# Nanobody mutations against a NifU C-terminal domain protein

The target is the NIF system FeS cluster assembly NifU C-terminal domain-containing protein from Hyphomicrobiales.

Target sequence: MRQDQTFSKPASESERARIIAETLEALREKFRADGGDIALVSIDGPRVKVRLAGACVGCGAANETLGFVRKQLSLALGGGPVSVIPALDAEPA

Starting nanobody, numbered sequentially along the chain: QVKLEESGGGLVQAGRSLRLSCAASEHLSLYLYVGWFRQAPGKERESVAVINNADDSISYADSVKGRFTISRDNAKKTLYLQMNSLKPEDTAVYYCAAKGLGSREFTSWGQGTQVTVSS

Predicted complex (target, then binder):
């Protein structure tokens, strides 16, 4: 086993879930600074479902945003497999 | 919100080089886009070089391709613009900027640094 470049891989599923939640919470400040938001909806194996809110919801930049989130989660998990899936939001007011 | 501070501008002869630095208050890899813009007197502000942090791709304005290089040092929280083969047309105020995750536009900007290229 070699862990010489990135964060250590989580030791358990509950540690993995905590890392995912903490990482998304740290990103949330960046979303909110630009009038958006991100929230964790669920974790199902490698699939992390999130809800995006704000000006770029449903725009072409949403895929780049989700790709960025996936990259940050993968780094925090020591490079392990992860995918980020958008949840359908309720209609904004 | 990230604070951005440019440095390295000045007066330089055409054909010479300058390196601009942008000090940030947090890691620039946490932003979707980071980049350099410029505004010449009487003109609209234009993008010069932008890093897309989702896929690490870089885009340059056609007028600077092959002459300018953007780079990022995440450990030092610094964005760089290496400007080679400078031309009088490159005279402008240069701005460092960052775009976060919830907006379509760049929302964090530095104060700007003047670059003046004499013939």
């Amino acid at each position: 086993m070699r862990q010489d470049q990135t964060f250590s891989k989580p030791a358990s599923e509950s540690e993995r879930a905590r890392i995912i939640a903490e990482t998304l919470e740290a990103l949330r400040e960046k979303f909110r600074a630009d009038g958006g938001d991100i929230a964790l909806v669920s974790i199902d194996g490698p699939r992390v479902k999130v809800r995006l809110a704000g000006a770029c919801v449903g725009c072409g930049a949403a895929n780049e945003t989700l790709g960025f989130v996936r990259k940050q989660l993968s780094l925090a998990l020591g490079g392990g497999p992860v995918s980020v899936i958008p949840a359908l939001d309720a209609e904004p007011a | 919100q990230v604070k951005l501070e440019e440095s390295g501008g000045g007066l330089v002869q055409a054909g010479r080089s300058l390196r601009l630095s942008c000090a940030a208050s947090e890691h620039l890899s946490l932003y979707l886009y980071v980049g350099w813009f410029r505004q010449a007197p009487g003109k609209e502000r234009e993008s010069v070089a932008v890093i897309n942090n989702a896929d690490d791709s870089i885009s340059y304005a056609d007028s600077v391709k092959g002459r300018f290089t953007i780079s990022r040092d995440n450990a030092k929280k610094t964005l760089y613009l290496q400007m080679n083969s400078l031309k009088p047309e490159d005279t402008a105020v240069y701005y460092c900027a960052a775009k976060g995750l919830g907006s379509r536009e760049f929302t964090s900007w530095g104060q700007g640094t003047q670059v003046t290229v004499s013939s």

Every structure and effect on binding here comes from computation, not experiment.

## CDR2 and CDR3 around the target's E64, K71 and D34

The first design changes N to D at position 52 and S to Q at position 103. The binder's N52 hydrogen-bonds to the target's E64, and S103 rests against the target's D34. The model expects binding to fall sharply and cannot settle on a pose. An acid facing E64 is a plausible cause, but the pair doesn't tell us which mutation matters. The starting sequence remains the working design.

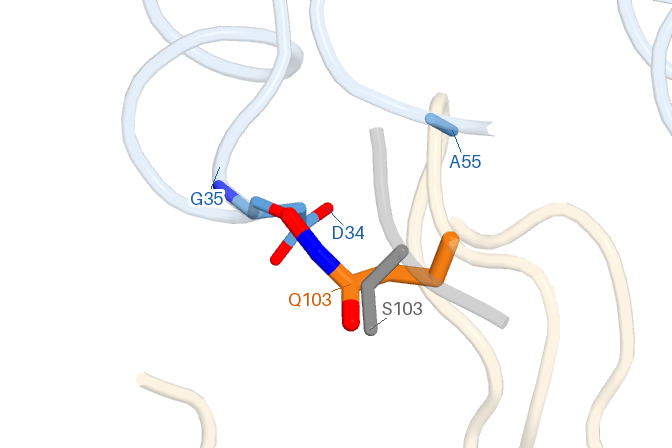
S to Q at position 103 near the target's D34, G35 and A55, with the old side chain gray, the new one orange and target residues blue. Here and below, any dashes link polar atoms that lie close in one sampled model; some don't hold up in repeat predictions, and the text doesn't count them.

Next is D to F at position 56, where the binder's aspartate forms a salt bridge with the target's K71. This variant is predicted to lower affinity greatly, and its placement is uncertain. Phenylalanine cannot balance the lysine's charge, which probably explains the loss.

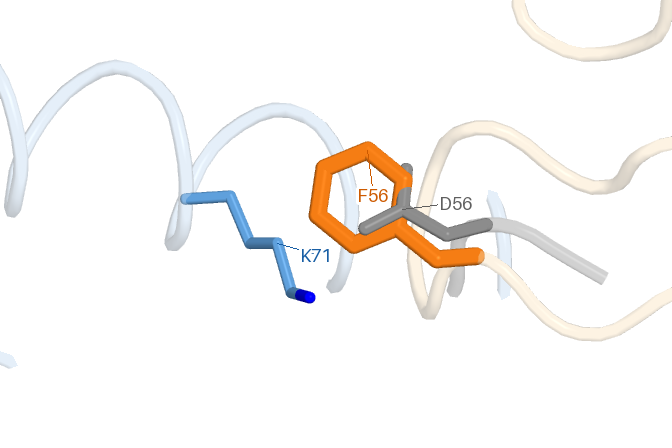
D to F at position 56, with the target's K71.

Now take S to K at position 103, replacing the serine beside the target's D34. Against the working design, predicted binding is worse, with no reliable pose. Lysine near an aspartate sounds attractive, and there are no contacts to explain the drop.

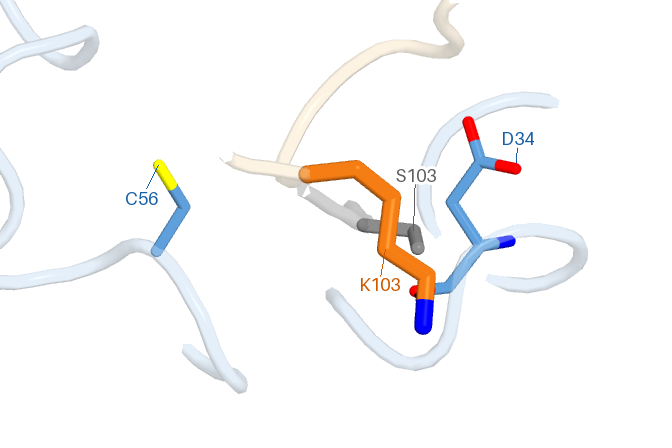
S to K at position 103, with the target's D34 and C56.

N to D at position 52 returns alone, altering the hydrogen-bond partner of the target's E64. The computed outcome is a large decline, again without a clear pose. Aspartate lacks the amide's donor group and likely repels the glutamate. This mutation is enough to account for the first design's result.

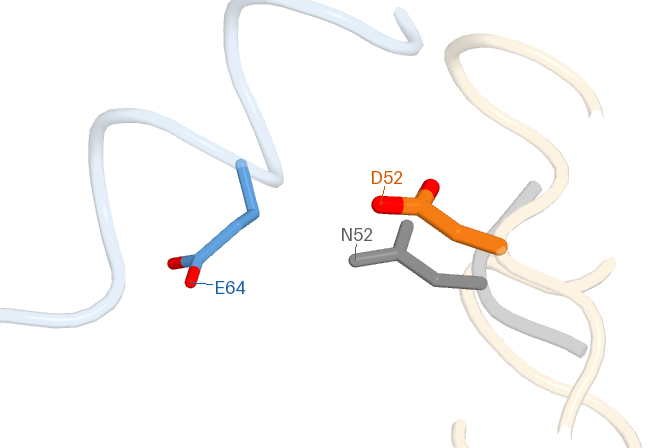
N to D at position 52, with the target's E64.

Another design pairs A to Y at position 54 with S to T at position 103. The old residues touch the target's F68 and D34, respectively. Binding is expected to fall steeply, and no dependable complex emerges. Tyrosine may crowd the target's helix, though threonine's part is unresolved.

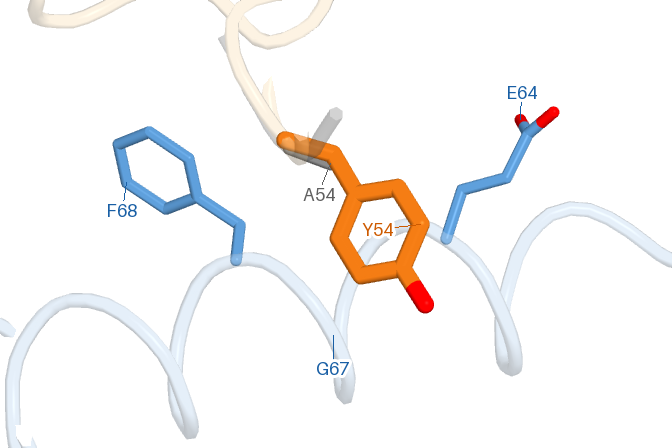
A to Y at position 54, with the target's E64, G67 and F68.

A to F at position 54 again replaces the methyl group against the target's F68, this time as a single mutation. The variant comes out as strongly affinity-lowering in the prediction and cannot be placed with confidence. The position seems to leave little room for a ring.

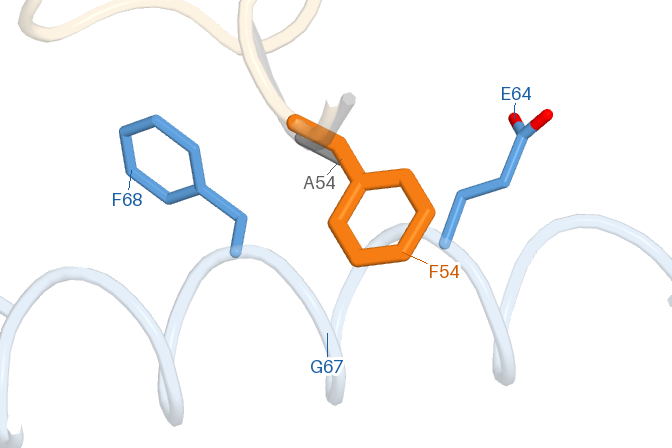
A to F at position 54, with the target's E64, G67 and F68.

## CDR1 and CDR3 along the target's K30, F31 and E64

With L to F at position 32, the residue being replaced lies against the target's E64. Modelled binding is far worse than the working design's, and the pose is unresolved. Both side chains are hydrophobic, so shape is the likelier problem.

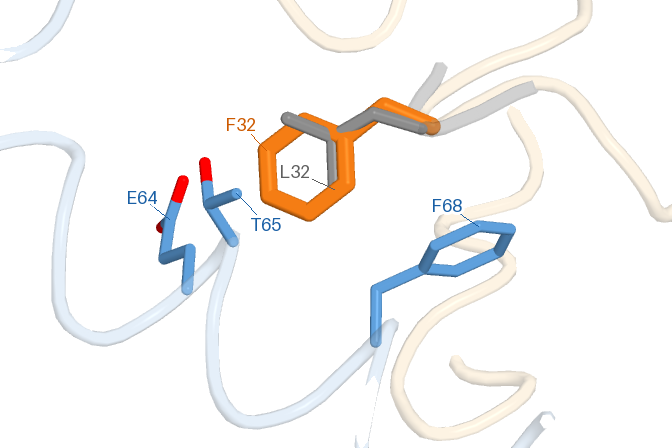
L to F at position 32, with the target's E64, T65 and F68.

Two binder glycines change together: G to K at position 100 and G to N at position 102. G100 makes a backbone hydrogen bond to the target's D34, while G102 only grazes the target around F31, D34 to G36, A55 and C56. The predicted result is a decline, with no trustworthy pose. Either side chain could disturb the loop's shape.

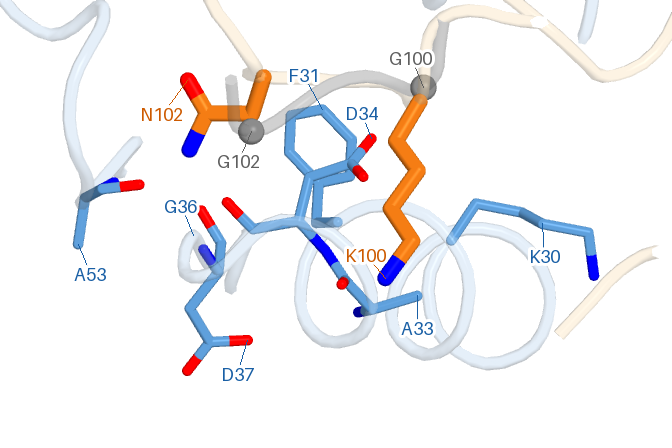
G to K at position 100 and G to N at position 102, laid onto the earlier pose near the target's K30, F31, D34 and G36.

The next design combines L to R at position 30 with G to K at position 100. The binder's L30 leans on the target's K30, and G100 bonds through its backbone to the target's D34. The model expects a large fall in binding and finds no convincing arrangement. Added positive charge near the target's lysine may be unwelcome, but neither mutation is isolated.

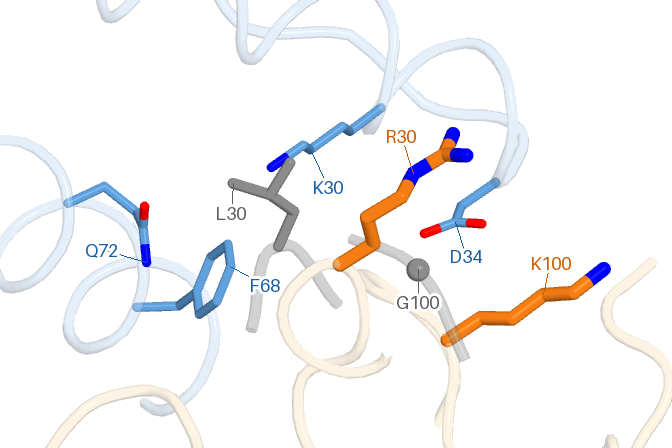
L to R at position 30 and G to K at position 100, with the target's K30, D34, F68 and Q72.

L to I at position 101 alters a residue that contacts the target's F31 and F68 and makes a backbone hydrogen bond to its D34. This variant is predicted to lower affinity, and its docking is uncertain. Isoleucine is about as large and greasy as leucine, which suggests sensitivity to exact shape.

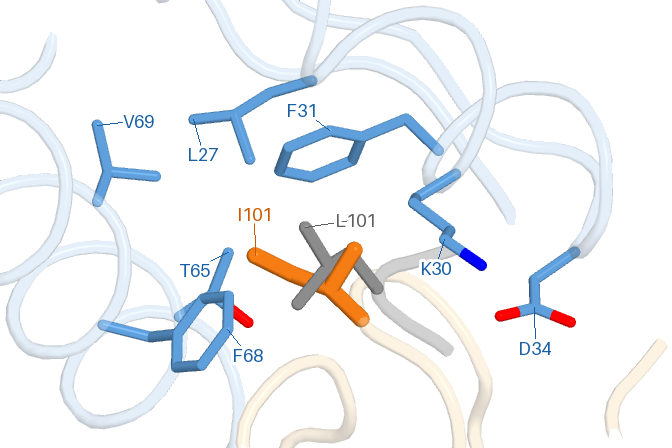
L to I at position 101, with the target's K30, F31, D34 and F68.

Then comes Y to R at position 33. The tyrosine lies against the target's E64 and hydrogen-bonds to it. Relative to the working design, computed binding is better. R33 forms a salt bridge with E64, so the gain probably comes from giving that acid a charged partner. This becomes the working design.

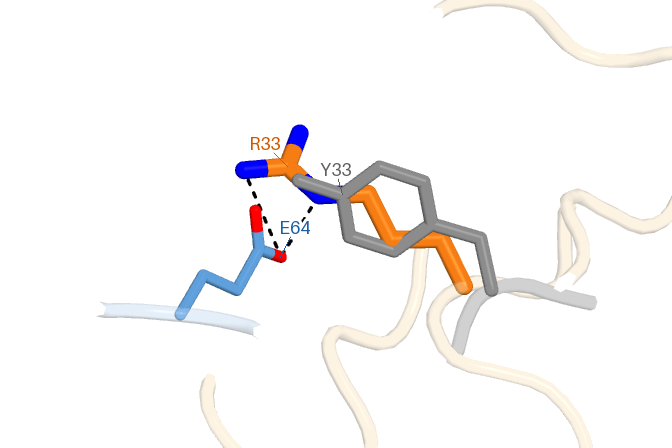
Y to R at position 33, with the target's E64.

G to L at position 102 adds a side chain where glycine only brushes the target's F31, D34, G36 and A55. The predicted outcome is an improvement. L102 settles against the target's F31 and G36, and the binder's L101 gains a backbone hydrogen bond to the target's T65. Leucine likely fills unused space beside the aromatic ring. It joins R33 in the working design.

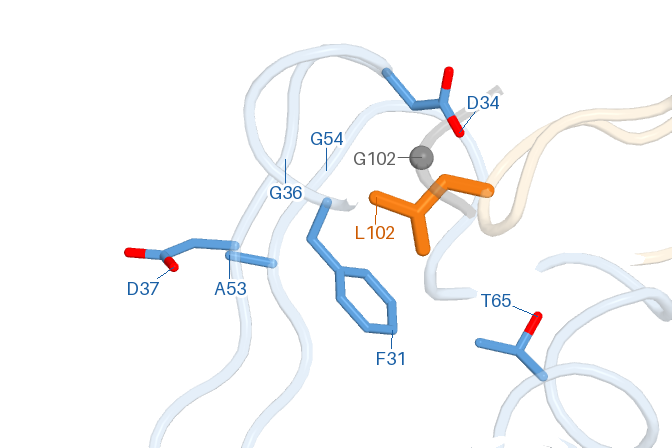
G to L at position 102, with the target's F31, D34, G36 and T65.

Its neighbors change next: G to Q at position 100 and L to K at position 101. G100 now only skims the target's D34, while L101 contacts the target's F31 and F68, with backbone hydrogen bonds to D34 and T65. Binding is expected to drop sharply, and no firm pose is found. Burying a charge between aromatic rings is probably costly, though glutamine may contribute.

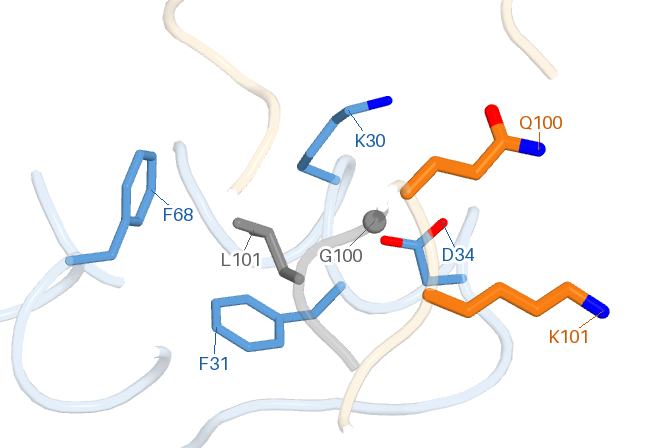
G to Q at position 100 and L to K at position 101, laid onto the earlier pose near the target's K30, F31, D34 and F68.

## The F68 helix and the CDR3 loop

One design makes L to I at position 30 and A to Y at position 54, whose old residues touch the target's K30 and F68, respectively. The variant is modelled as affinity-lowering. I30 keeps its contact, and Y54 spreads over the target's E64, G67 and F68, hydrogen-bonding to E64. However, the binder's N52 loses its bond to E64, and its Y31 loses contact with the target's K30. The ring may displace useful interactions, although isoleucine could share the blame.

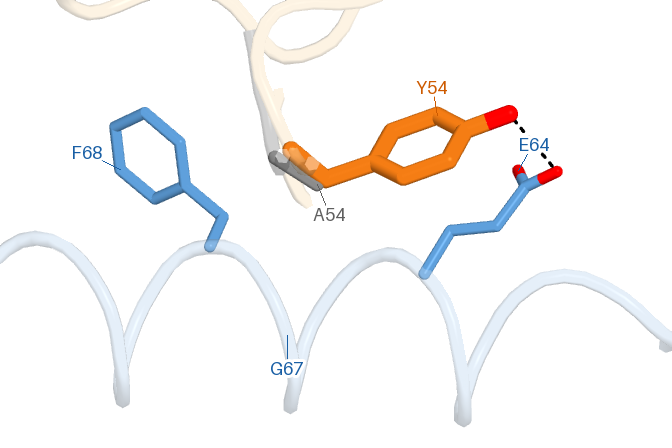
A to Y at position 54, with the target's E64, G67 and F68.

L to P at position 32 revisits the leucine beside the target's E64. Predicted binding is worse than for the working design. Proline touches the target's E64 and F68, and the binder's R33 adds contact with E64, but the hydrogen bonds from the binder's Y31 and N52 to the target's K30 and E64 disappear. A constrained backbone may shift these polar groups out of position.

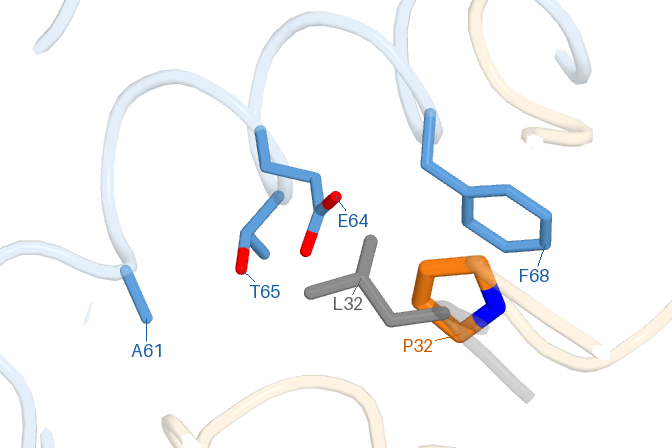
L to P at position 32, with the target's A61, E64, T65 and F68.

E to S at position 105 changes a residue with no lasting target contact. The computed outcome is essentially no change. Serine also stays clear of the target, which probably explains the tolerance, although the binder's L102 picks up contact with the target's D34. The mutation is not kept.

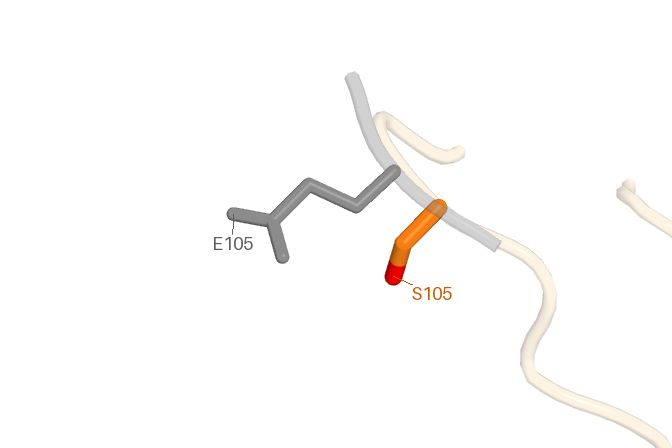
E to S at position 105, with no target residue close enough to draw.

S to K at position 103 is tried in the current background, where serine only lightly touches the target's C56 and A61. The model expects binding to hold. K103 and L102 both gain contact with the target's D34, but no salt bridge appears. The earlier penalty evidently depends on the surrounding sequence. S103 stays.

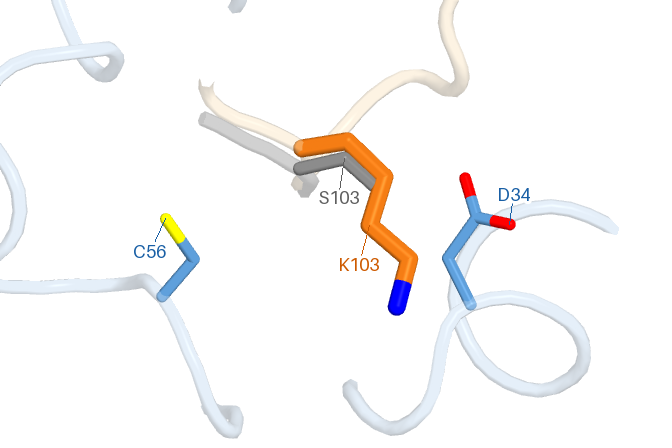
S to K at position 103, with the target's D34 and C56.

N to Y at position 53 replaces a residue that meets the target's F68 and makes a backbone hydrogen bond to its K71. The variant is predicted to lower affinity. Tyrosine retains both interactions, so the contacts don't explain the loss.

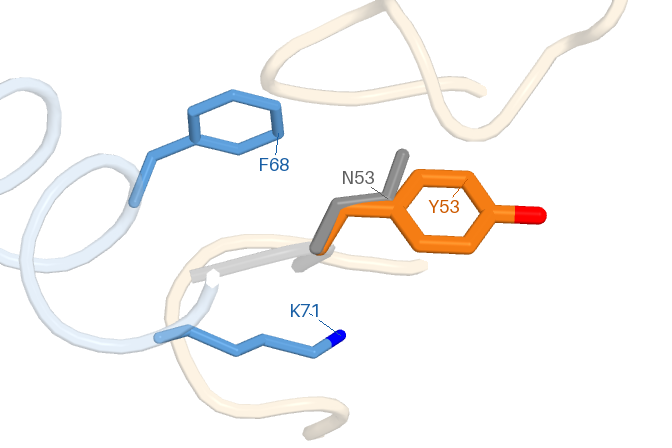
N to Y at position 53, with the target's F68 and K71.

Now combine N to S at position 52 with L to V at position 101. N52 hydrogen-bonds to the target's E64, and L101 contacts the target's F31 and F68, with backbone bonds to D34 and T65. Against the working design, modelled binding is better. Both new residues keep those interactions, and V101 also reaches the target's K30. The binder's R33 adds contact with E64, while its N53 loses the backbone bond to the target's K71. Smaller side chains may let the loops seat more snugly, but the credit cannot be divided. Both mutations are kept.

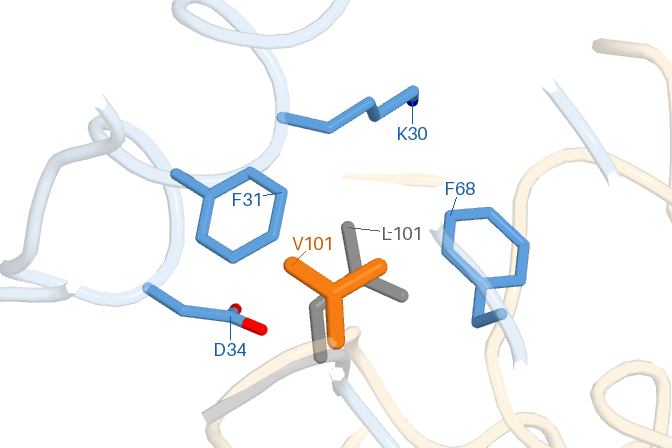
L to V at position 101, with the target's K30, F31, D34 and F68.

## What the target wants across the interface

The best design carries R33, S52, V101 and L102. It is predicted to bind far better than the start, with moderate confidence in the modelled interface.

Final sequence: QVKLEESGGGLVQAGRSLRLSCAASEHLSLYLRVGWFRQAPGKERESVAVISNADDSISYADSVKGRFTISRDNAKKTLYLQMNSLKPEDTAVYYCAAKGVLSREFTSWGQGTQVTVSS

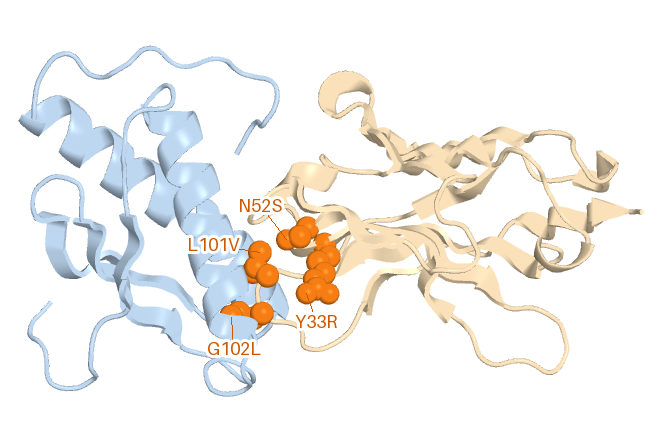
The final complex, with the target pale blue, the binder pale orange and side chains that differ from the start as orange spheres.

The predictions favor complementary partners for the target's charges. Its E64 suits arginine at binder position 33 and a neutral hydrogen-bond donor at 52, while its K71 suits aspartate at 56. The binder's E26 and Y31 also engage the target's K30, though neither is varied here.

The target's F31 and F68 favor aliphatic side chains in CDR3: leucine at 102 against F31, and leucine or valine at 101 against both rings, with valine tested only alongside S52. The backbone there bonds to the target's D34 and T65. Shape seems to matter, since isoleucine at 101 fares worse in the starting background.

The predictions argue against an acid at binder position 52, aromatic rings at 32, 53, 54 or 56, and proline at 32. Designs that replace G100 or put lysine at 101 also fare worse, though always with another mutation present. Keep L32 and the small A54, and check whether each new contact costs an existing hydrogen bond.